The target is a GRAM domain-containing protein from Eubacteriales.

Target sequence: MKKNLFIVSFCYHGLLGGDIIADDNAITYKTGKLTIPANLRNLEMKYTDIAGITEDRALFLPAVTIHMRSGESYKFVVFFARKRFCELLRSHGVM

Starting antibody Fv, numbered sequentially along each chain: VH: EVQLLESGGGLVQPGGSLRLSCAASGFTIGSYLMAWVRQAPGKGLEWVSLLIAYDDSAYYADSVKGRFTISRDNSKNTLFLQMNRLRVEDTAVYFCVRASGPYFGPLDLWGRGTLVTVSS VL: DIQMTQSPSTLSASVGDRVTMTCRASQTIDDDLAWYQQKPGKAPKLLIYQASTLESGIPSRFSGSGSGTEFTLTISSLQPDDVATYYCQQSEFIWTFGLGTKVEIK

Here is the predicted structure of the unmutated complex.
């Protein structure tokens, strides 16, 4: 698995499996699940649009909440490399 | 007590199919990351597939992608591996495994294994 | 994918010897490293996780160390019951295993 790809579940009325792919400008959540609105199946979160993150839990599972400057928040269970995921965000100026 | 028990292995010709089952007792598989790991005779361990039982998201090693399907039946507390278009190189003992806790790293529970032999 | 390289492939030692084997990752995996013991015809058994934490019920003669890319499993005084193949496994990413170190008694 590539360092810039993270296996996640999006917390949206349940847990919806997908991937986060990080590039130089953004992280993008992608899922093949059709039970979620189309605009959330390919969710781009530009680093400049992220206000911060919170490390928390979904039940007993480790999770990261992405707080957007626009006021939305997106919560993801990160199954592998959670520390590296957070460090990647910090390296792009996200706190 | 807490255990995993695989079944469904056997002898099959190349191109054939098998379905492996893994019955769990003493815990609920729906609360864990479950997986299949295989070991060819005299060889090392190879991850095959995993299921995030929370959302039924499935992931596969490149060597089996498109041929194998991992699934579960929570009412029977059972994990499955459907293996299609089997090849000689799929010959192995298949272990059902549970990943430990929130780090999803250590495989703290292994079944006994079930042997799949793919041979003409 | 992360390659896990174990050495030596086979290790022969006498009862009572201190035995050391290594595992190297192709990139950093922090401390997300587990060690397993496997005897012929049996499933692997977890010995150590997070590089150095001993699993409950495992004898204290087993210890692990390392971080980043280089890891070591040590058996402080080899016993006949320790004849087995030992595998390392990383979990920083989707799991990959080393090819194993087979431990034998001379």
């Amino acid at each position: 698995m590539k360092k810039n790809l993270f296996i996640v579940s999006f917390c949206y009325h349940g847990l919806l499996g997908g991937d986060i792919i990080a590039d130089d400008n953004a992280i993008t959540y992608k899922t093949g699940k059709l039970t979620i609105p189309a605009n959330l199946r390919n969710l781009e979160m530009k680093y400049t649009d992220i206000a911060g993150i919170t490390e928390d839990r979904a039940l007993f599972l480790p999770a990261v909440t992405i707080h957007m400057r626009s006021g939305e928040s997106y919560k993801f269970v990160v199954f592998f490399a959670r520390k590296r995921f957070c460090e990647l965000l910090r390296s792009h100026g996200v706190m | 007590e807490v255990q995993l028990l695989e079944s469904g292995g056997g002898l099959v010709q190349p191109g054939g199919s098998l379905r492996l089952s893994c019955a769990a007792s003493g815990f609920t598989i729906g609360s864990y990351l479950m997986a299949w790991v295989r070991q060819a005779p005299g060889k090392g361990l190879e991850w095959v597939s995993l299921l995030i039982a929370y959302d039924d998201s499935a992931y596969y090693a490149d060597s089996v992608k498109g041929r194998f399907t991992i699934s579960r039946d929570n009412s029977k507390n059972t994990l499955f591996l459907q293996m299609n278009r089997l090849r000689v190189e799929d010959t192995a003992v298949y272990f059902c495994v549970r990943a430990s806790g929130p780090y999803f790293g250590p495989l703290d529970l292994w079944g006994r294994g079930t042997l799949v032999t793919v041979s003409s | 994918d992360i390659q896990m390289t174990q050495s030596p492939s086979t290790l022969s030692a006498s009862v009572g010897d201190r035995v050391t084997m290594t595992c190297r990752a192709s990139q950093t995996i922090d401390d997300d490293l587990a060690w397993y013991q496997q005897k012929p015809g049996k499933a692997p058994k977890l010995l150590i996780y997070q590089a150095s934490t001993l699993e409950s019920g495992i004898p204290s003669r087993f210890s692990g160390s390392g971080s980043g890319t280089e890891f070591t499993l040590t058996i402080s005084s080899l016993q006949p019951d320790d004849v087995a193949t030992y595998y390392c496994q990383q979990s920083e990413f989707i799991w990959t295993f080393g090819l194993g170190t087979k431990v034998e008694i001379k």

All structures here are computed rather than measured, as is every verdict on whether an edit helps, hurts or leaves binding unchanged.

## Heavy-chain I52F

What happens when heavy-chain I52F puts an aromatic ring in CDR-H2?

Result: The mutant is less likely to bind than the starting design, by the model. I52 rests against target F79, but with phenylalanine there the antibody cannot be placed reliably. Both side chains are hydrophobic, so the ring's size or shape may be the problem.

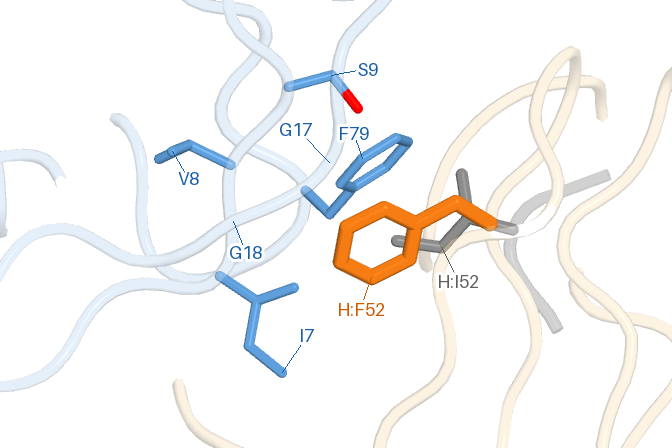
Heavy-chain I52F, with the old side chain in gray, the new one in orange and target residues, including I7 and F79, in blue. Throughout, dashed lines are the polar contacts of just the one model drawn; the text follows the consensus of the predictions, so the two can differ.

## Light-chain E92W

How does the starting design respond to light-chain E92W in CDR-L3?

Result: The edit is expected to hurt. E92 lies against target A81 and R84, making a backbone-to-backbone hydrogen bond with A81 and a salt bridge with R84. The mutant has no dependable pose, plausibly because tryptophan is bulky and cannot supply the negative charge.

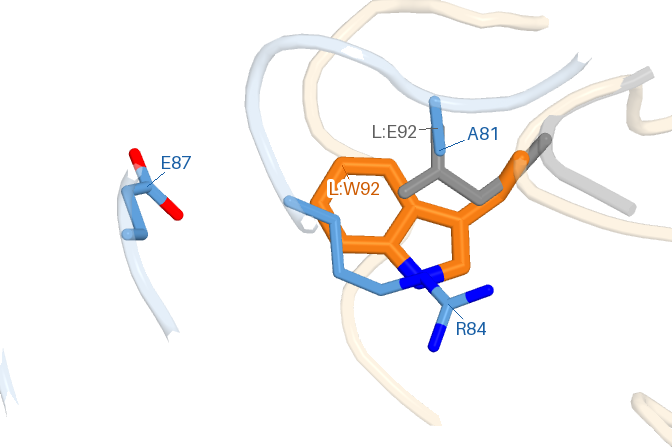
Light-chain E92W beside target A81, R84 and E87.

## Light-chain E92R

What if light-chain E92R reverses the charge at that position?

Result: The modelled interface deteriorates, and no clear binding arrangement emerges. Arginine would put a positive charge where glutamate pairs with target R84. Together with the tryptophan mutant, this suggests that the acid matters.

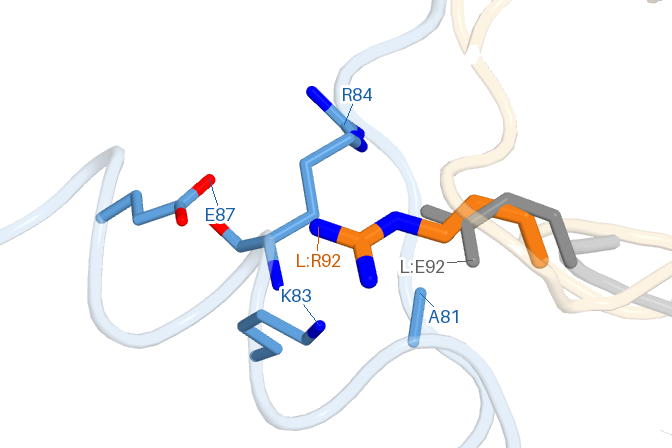
Light-chain E92R with target A81, K83, R84 and E87.

## Heavy-chain Y59S

What does heavy-chain Y59S, a smaller side chain in CDR-H2, do?

Result: By the model, binding becomes less likely. Y59 leans on target I7, and serine keeps a hydroxyl but lacks the ring to cover that hydrophobic side chain. This is a likely cost, although the mutant's own contacts are uncertain.

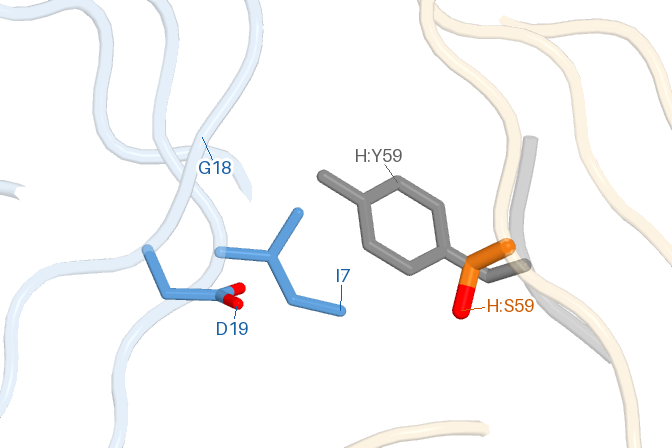
Heavy-chain Y59S near target I7, G18 and D19.

## Heavy-chain F104L

How does heavy-chain F104L, which trades one hydrophobic residue for another in CDR-H3, fare?

Result: It is expected to hurt. F104 sits against target L61, P62 and F79, whereas the leucine mutant finds no convincing position on the target. A broad, flat ring probably spans this nonpolar patch better than a smaller branched chain.

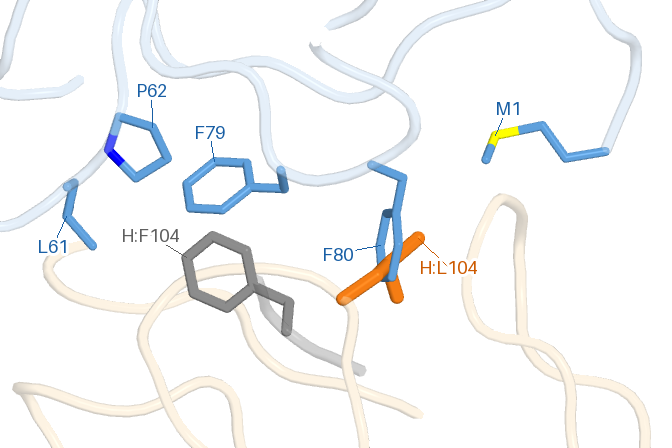
Heavy-chain F104L laid onto the earlier design's pose, with target residues including L61, P62 and F79.

## Light-chain S91W

What comes of enlarging a CDR-L3 side chain with light-chain S91W?

Result: The model makes this mutant less likely to bind. S91 only grazes target F80, and with tryptophan no trustworthy complex is predicted. There may be too little room for a large ring, even with an aromatic partner nearby.

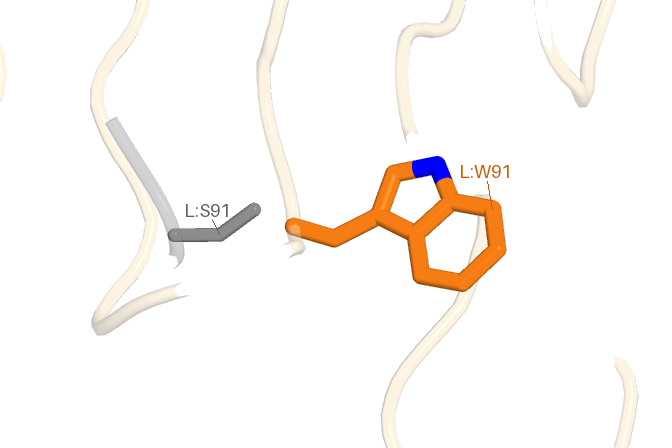
Light-chain S91W, with no target residue close enough to be drawn.

## Heavy-chain L33G

What follows when heavy-chain L33G removes a side chain from CDR-H1?

Result: The modelled interface deteriorates. L33 packs against target F80, and the mutant's placement is unresolved. Glycine offers no side chain for that contact and makes the backbone more flexible, either of which could contribute.

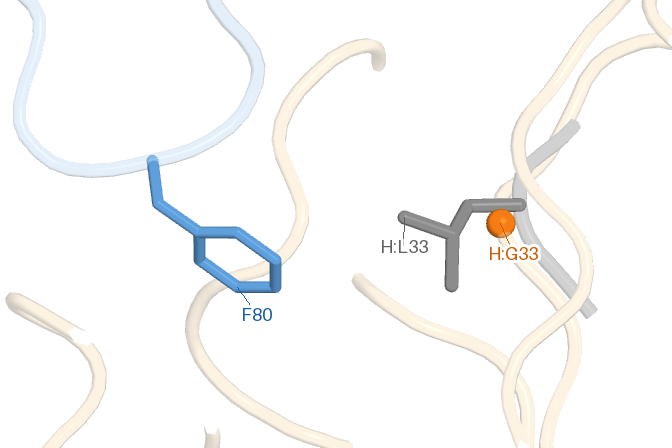
Heavy-chain L33G next to target F80.

## Heavy-chain D55G and Y59S

How do heavy-chain D55G and Y59S behave together in CDR-H2?

Result: The pair is expected to hurt, so the starting design remains the current lead. D55 hydrogen-bonds to target S9 and the backbone of G17, touches L15 and L16, and bonds through its own backbone to K33. Heavy-chain Y59 covers target I7. No reliable pose survives the edits, and since Y59S is unfavorable alone, the share due to D55G is unknown.

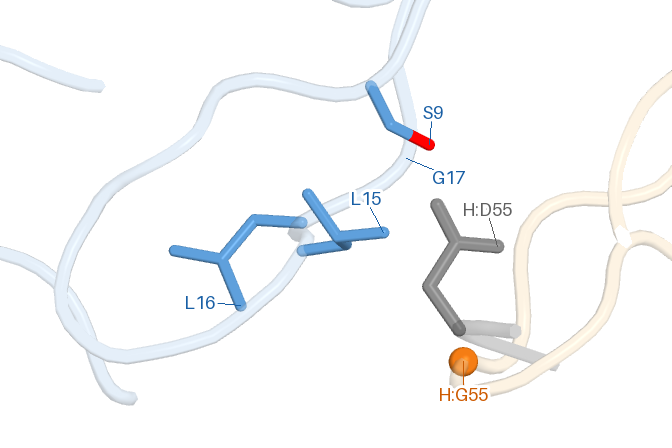
Heavy-chain D55G among target S9, L15, L16 and G17.

## Heavy-chain P102A and light-chain I94L

What is the effect of heavy-chain P102A in CDR-H3 combined with light-chain I94L in CDR-L3?

Result: The mutant is far more likely to bind, by the model, and becomes the current lead with both edits. Heavy-chain P102 rests on target P62, while A102 has no consistent target contact. Light-chain I94 meets target M1, I7 and F80, while L94 keeps I7. These contacts do not explain the gain, and neither edit can be credited separately.

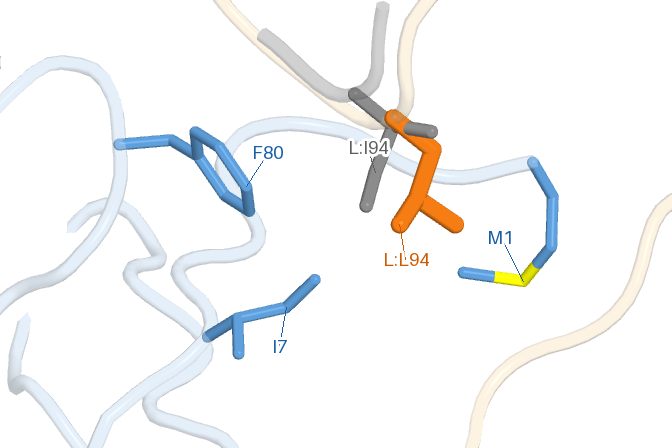
Light-chain I94L with target M1, I7 and F80.

## Heavy-chain Y59S in the current lead

What does heavy-chain Y59S do with those two edits in place?

Result: The modelled interface deteriorates sharply relative to the current lead. Y59 still lies on target I7, and serine again leaves the docking uncertain. A loss in both backgrounds suggests that the large tyrosine side chain is useful here.

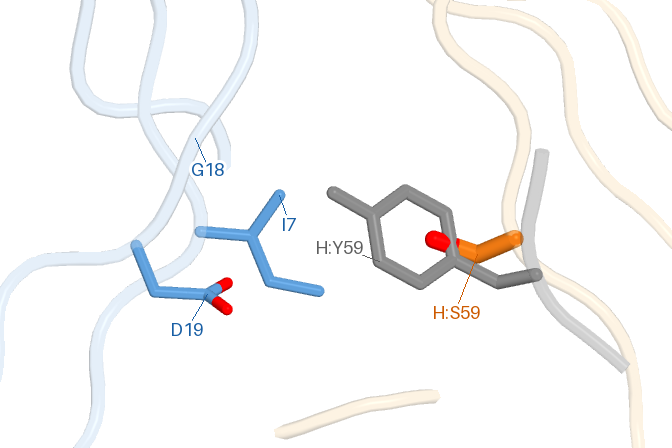
Heavy-chain Y59S beside target I7, G18 and D19.

## Heavy-chain D55F and light-chain S91N

How does the current lead respond to heavy-chain D55F with light-chain S91N?

Result: These edits are expected to hurt greatly. In the current lead, heavy-chain D55 hydrogen-bonds to the backbone of target G17, and light-chain S91 brushes target F80. The mutant cannot be positioned with confidence. A phenylalanine side chain cannot make that hydrogen bond, but either edit could be responsible.

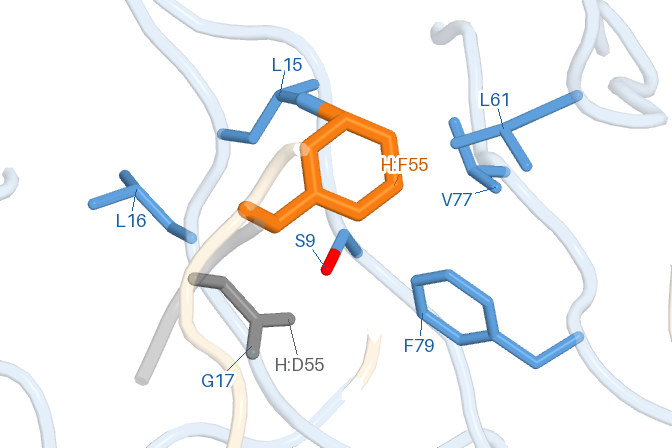
Heavy-chain D55F with target residues including S9, L15, L16 and G17.

## Heavy-chain S31E

What happens when heavy-chain S31E adds an acid to CDR-H1?

Result: The modelled interface improves, and the edit joins the current lead. S31 has no lasting contact with the target, while the longer glutamate just reaches target L61. So light a touch on a nonpolar residue does not account for the improvement.

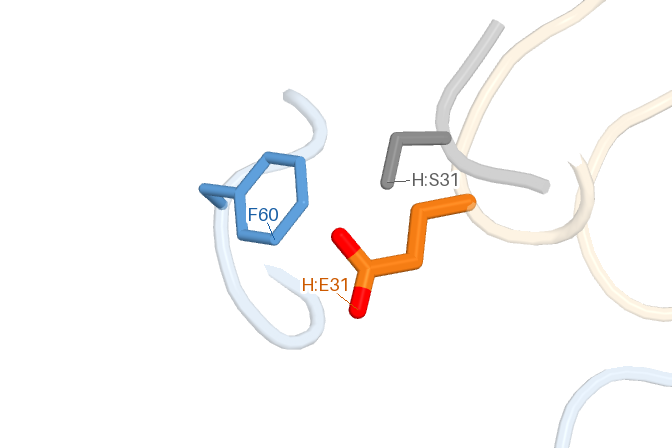
Heavy-chain S31E near target F60.

## Light-chain D32Y

What if light-chain D32Y exchanges an acid for an aromatic residue in CDR-L1?

Result: Binding is less likely than for the current lead, by the model. D32 skims target A81, and tyrosine instead skims target R82. The ring gains no substantial packing, but these faint contacts leave the reason for the loss unclear.

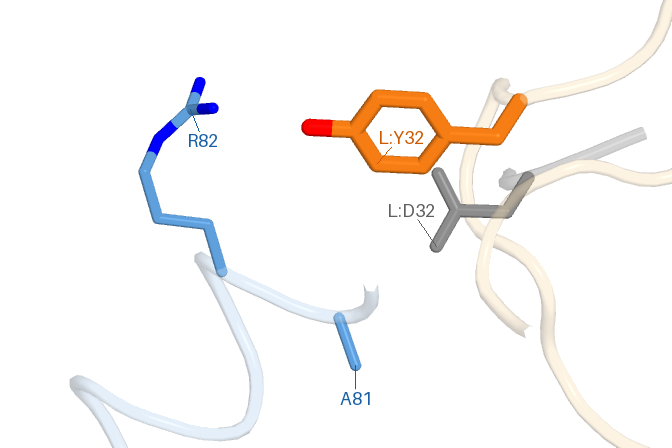
Light-chain D32Y beside target A81 and R82.

## Heavy-chain I52L

How does heavy-chain I52L, which moves a side-chain branch in CDR-H2, fare?

Result: The edit is expected to help and is carried into the current lead. I52 packs against target F79, and leucine keeps that contact while also reaching target I7. Given the earlier phenylalanine result, this spot seems to suit a medium-sized aliphatic side chain, with leucine's shape fitting better than isoleucine's.

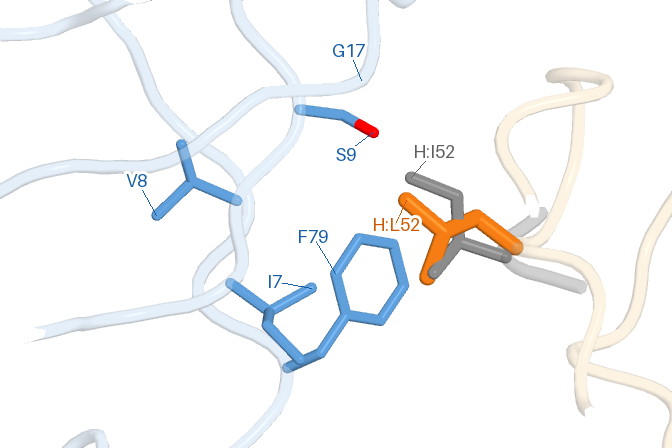
Heavy-chain I52L with target residues including I7 and F79.

## Light-chain S91P

What does a proline in CDR-L3, light-chain S91P, do?

Result: The modelled interface deteriorates, and the edit is dropped. S91 lightly touches target F80 and A81, while proline retains only the touch on F80. Elsewhere, heavy-chain D55 gains a hydrogen bond to target S9 and heavy-chain F104 meets target V78. However, heavy-chain S57 loses its hydrogen bond to target K33, and light-chain F93 leaves target L5. Proline's restricted backbone may reshape the loop and shift the wider fit.

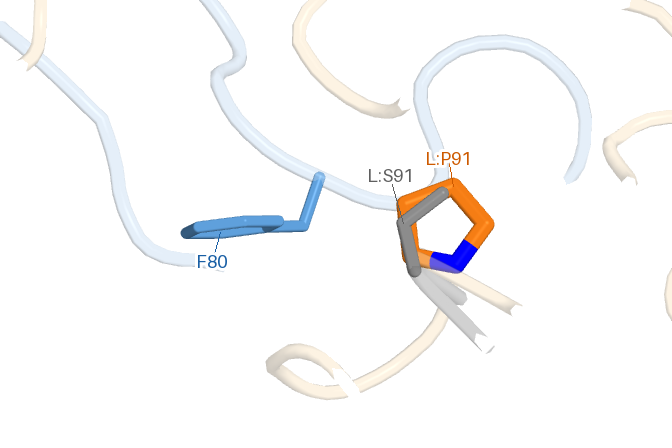
Light-chain S91P next to target F80.

## Heavy-chain G101D

What follows when heavy-chain G101D places an acid in CDR-H3?

Result: By the model, the mutant is less likely to bind than the current lead. G101 grazes target F60, L61 and P62, whereas aspartate presses against F60. Heavy-chain D55 also gains a hydrogen bond to target S9, and light-chain E92 gains packing with target R84. The added contacts may be outweighed by putting a charge against a nonpolar patch or by losing glycine's flexibility.

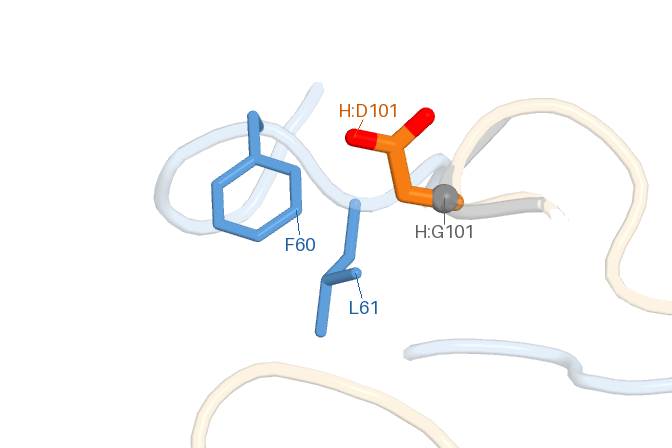
Heavy-chain G101D with target F60 and L61.

## Heavy-chain G101E and Y103R

How do heavy-chain G101E and Y103R, opposite charges in CDR-H3, act together?

Result: They are expected to hurt, and the current lead stands. Position 101 still brushes target F60, L61 and P62, position 103 still brushes target F79, and heavy-chain D55 gains a hydrogen bond to target S9. The contacts reveal no clear cause. As with G101D, charge may suit this nonpolar surface poorly, though the two edits cannot be separated.

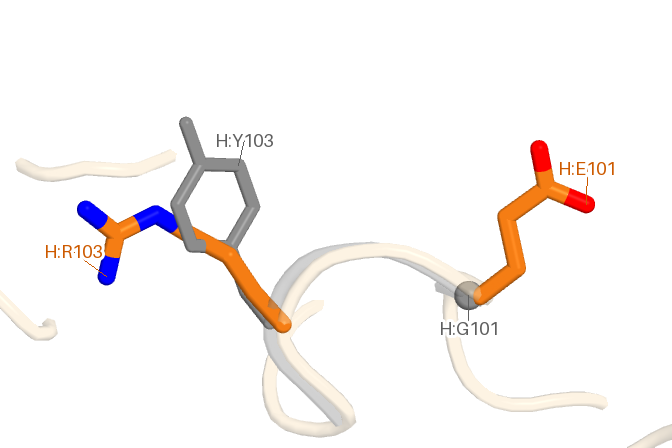
Heavy-chain G101E and Y103R, with no target residue close enough to be drawn.

## The overall best design

Which design comes out ahead?

It carries heavy-chain S31E, I52L and P102A with light-chain I94L. By the model, it is far more likely to bind than the starting design, and its interface is predicted with moderate confidence.

Final sequence: VH: EVQLLESGGGLVQPGGSLRLSCAASGFTIGEYLMAWVRQAPGKGLEWVSLLLAYDDSAYYADSVKGRFTISRDNSKNTLFLQMNRLRVEDTAVYFCVRASGAYFGPLDLWGRGTLVTVSS VL: DIQMTQSPSTLSASVGDRVTMTCRASQTIDDDLAWYQQKPGKAPKLLIYQASTLESGIPSRFSGSGSGTEFTLTISSLQPDDVATYYCQQSEFLWTFGLGTKVEIK

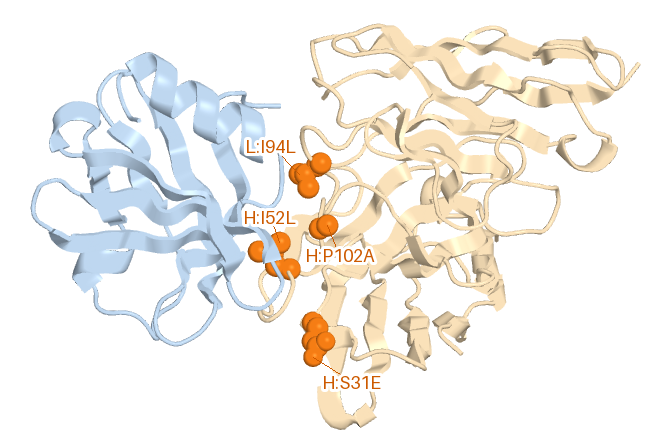
The whole final complex, with the target in pale blue, the antibody in pale orange and side chains that differ from the start as orange spheres.

## What the target wants

What do the predictions favor in a binder?

They chiefly favor hydrophobic cover for target I7, L61, P62, F79 and F80. In the final design, heavy-chain L33 and L52 meet target F79, while heavy-chain L50 and light-chain L94 and W95 gather around target F80. Heavy-chain L52 and Y59 and light-chain F93 and L94 cover target I7. Heavy-chain Y54 and F104 both reach target L61, with F104 extending over target P62, V77 and F79. Among the heavy-chain residues tried, the predictions prefer leucine at 33 and 52 and aromatic rings at 59 and 104.

Around this core, they favor an acid at light-chain 92 facing target R84. In the final model, heavy-chain D55 also bonds to the backbone of target G17 and pairs with target K33, heavy-chain Y59 hydrogen-bonds to target D19, and light-chain D31 pairs with target K83, although no mutant isolates these bonds. Heavy-chain S31E and the combination of heavy-chain P102A with light-chain I94L are favored for reasons the contacts leave open.

The predictions argue against shrinking heavy-chain L33, Y59 or F104, placing phenylalanine at heavy-chain 52 or tyrosine at light-chain 32, and replacing light-chain E92 with an aromatic or basic residue. They also favor keeping light-chain S91 and heavy-chain G101, since every mutant that replaces either small residue is predicted to be less likely to bind.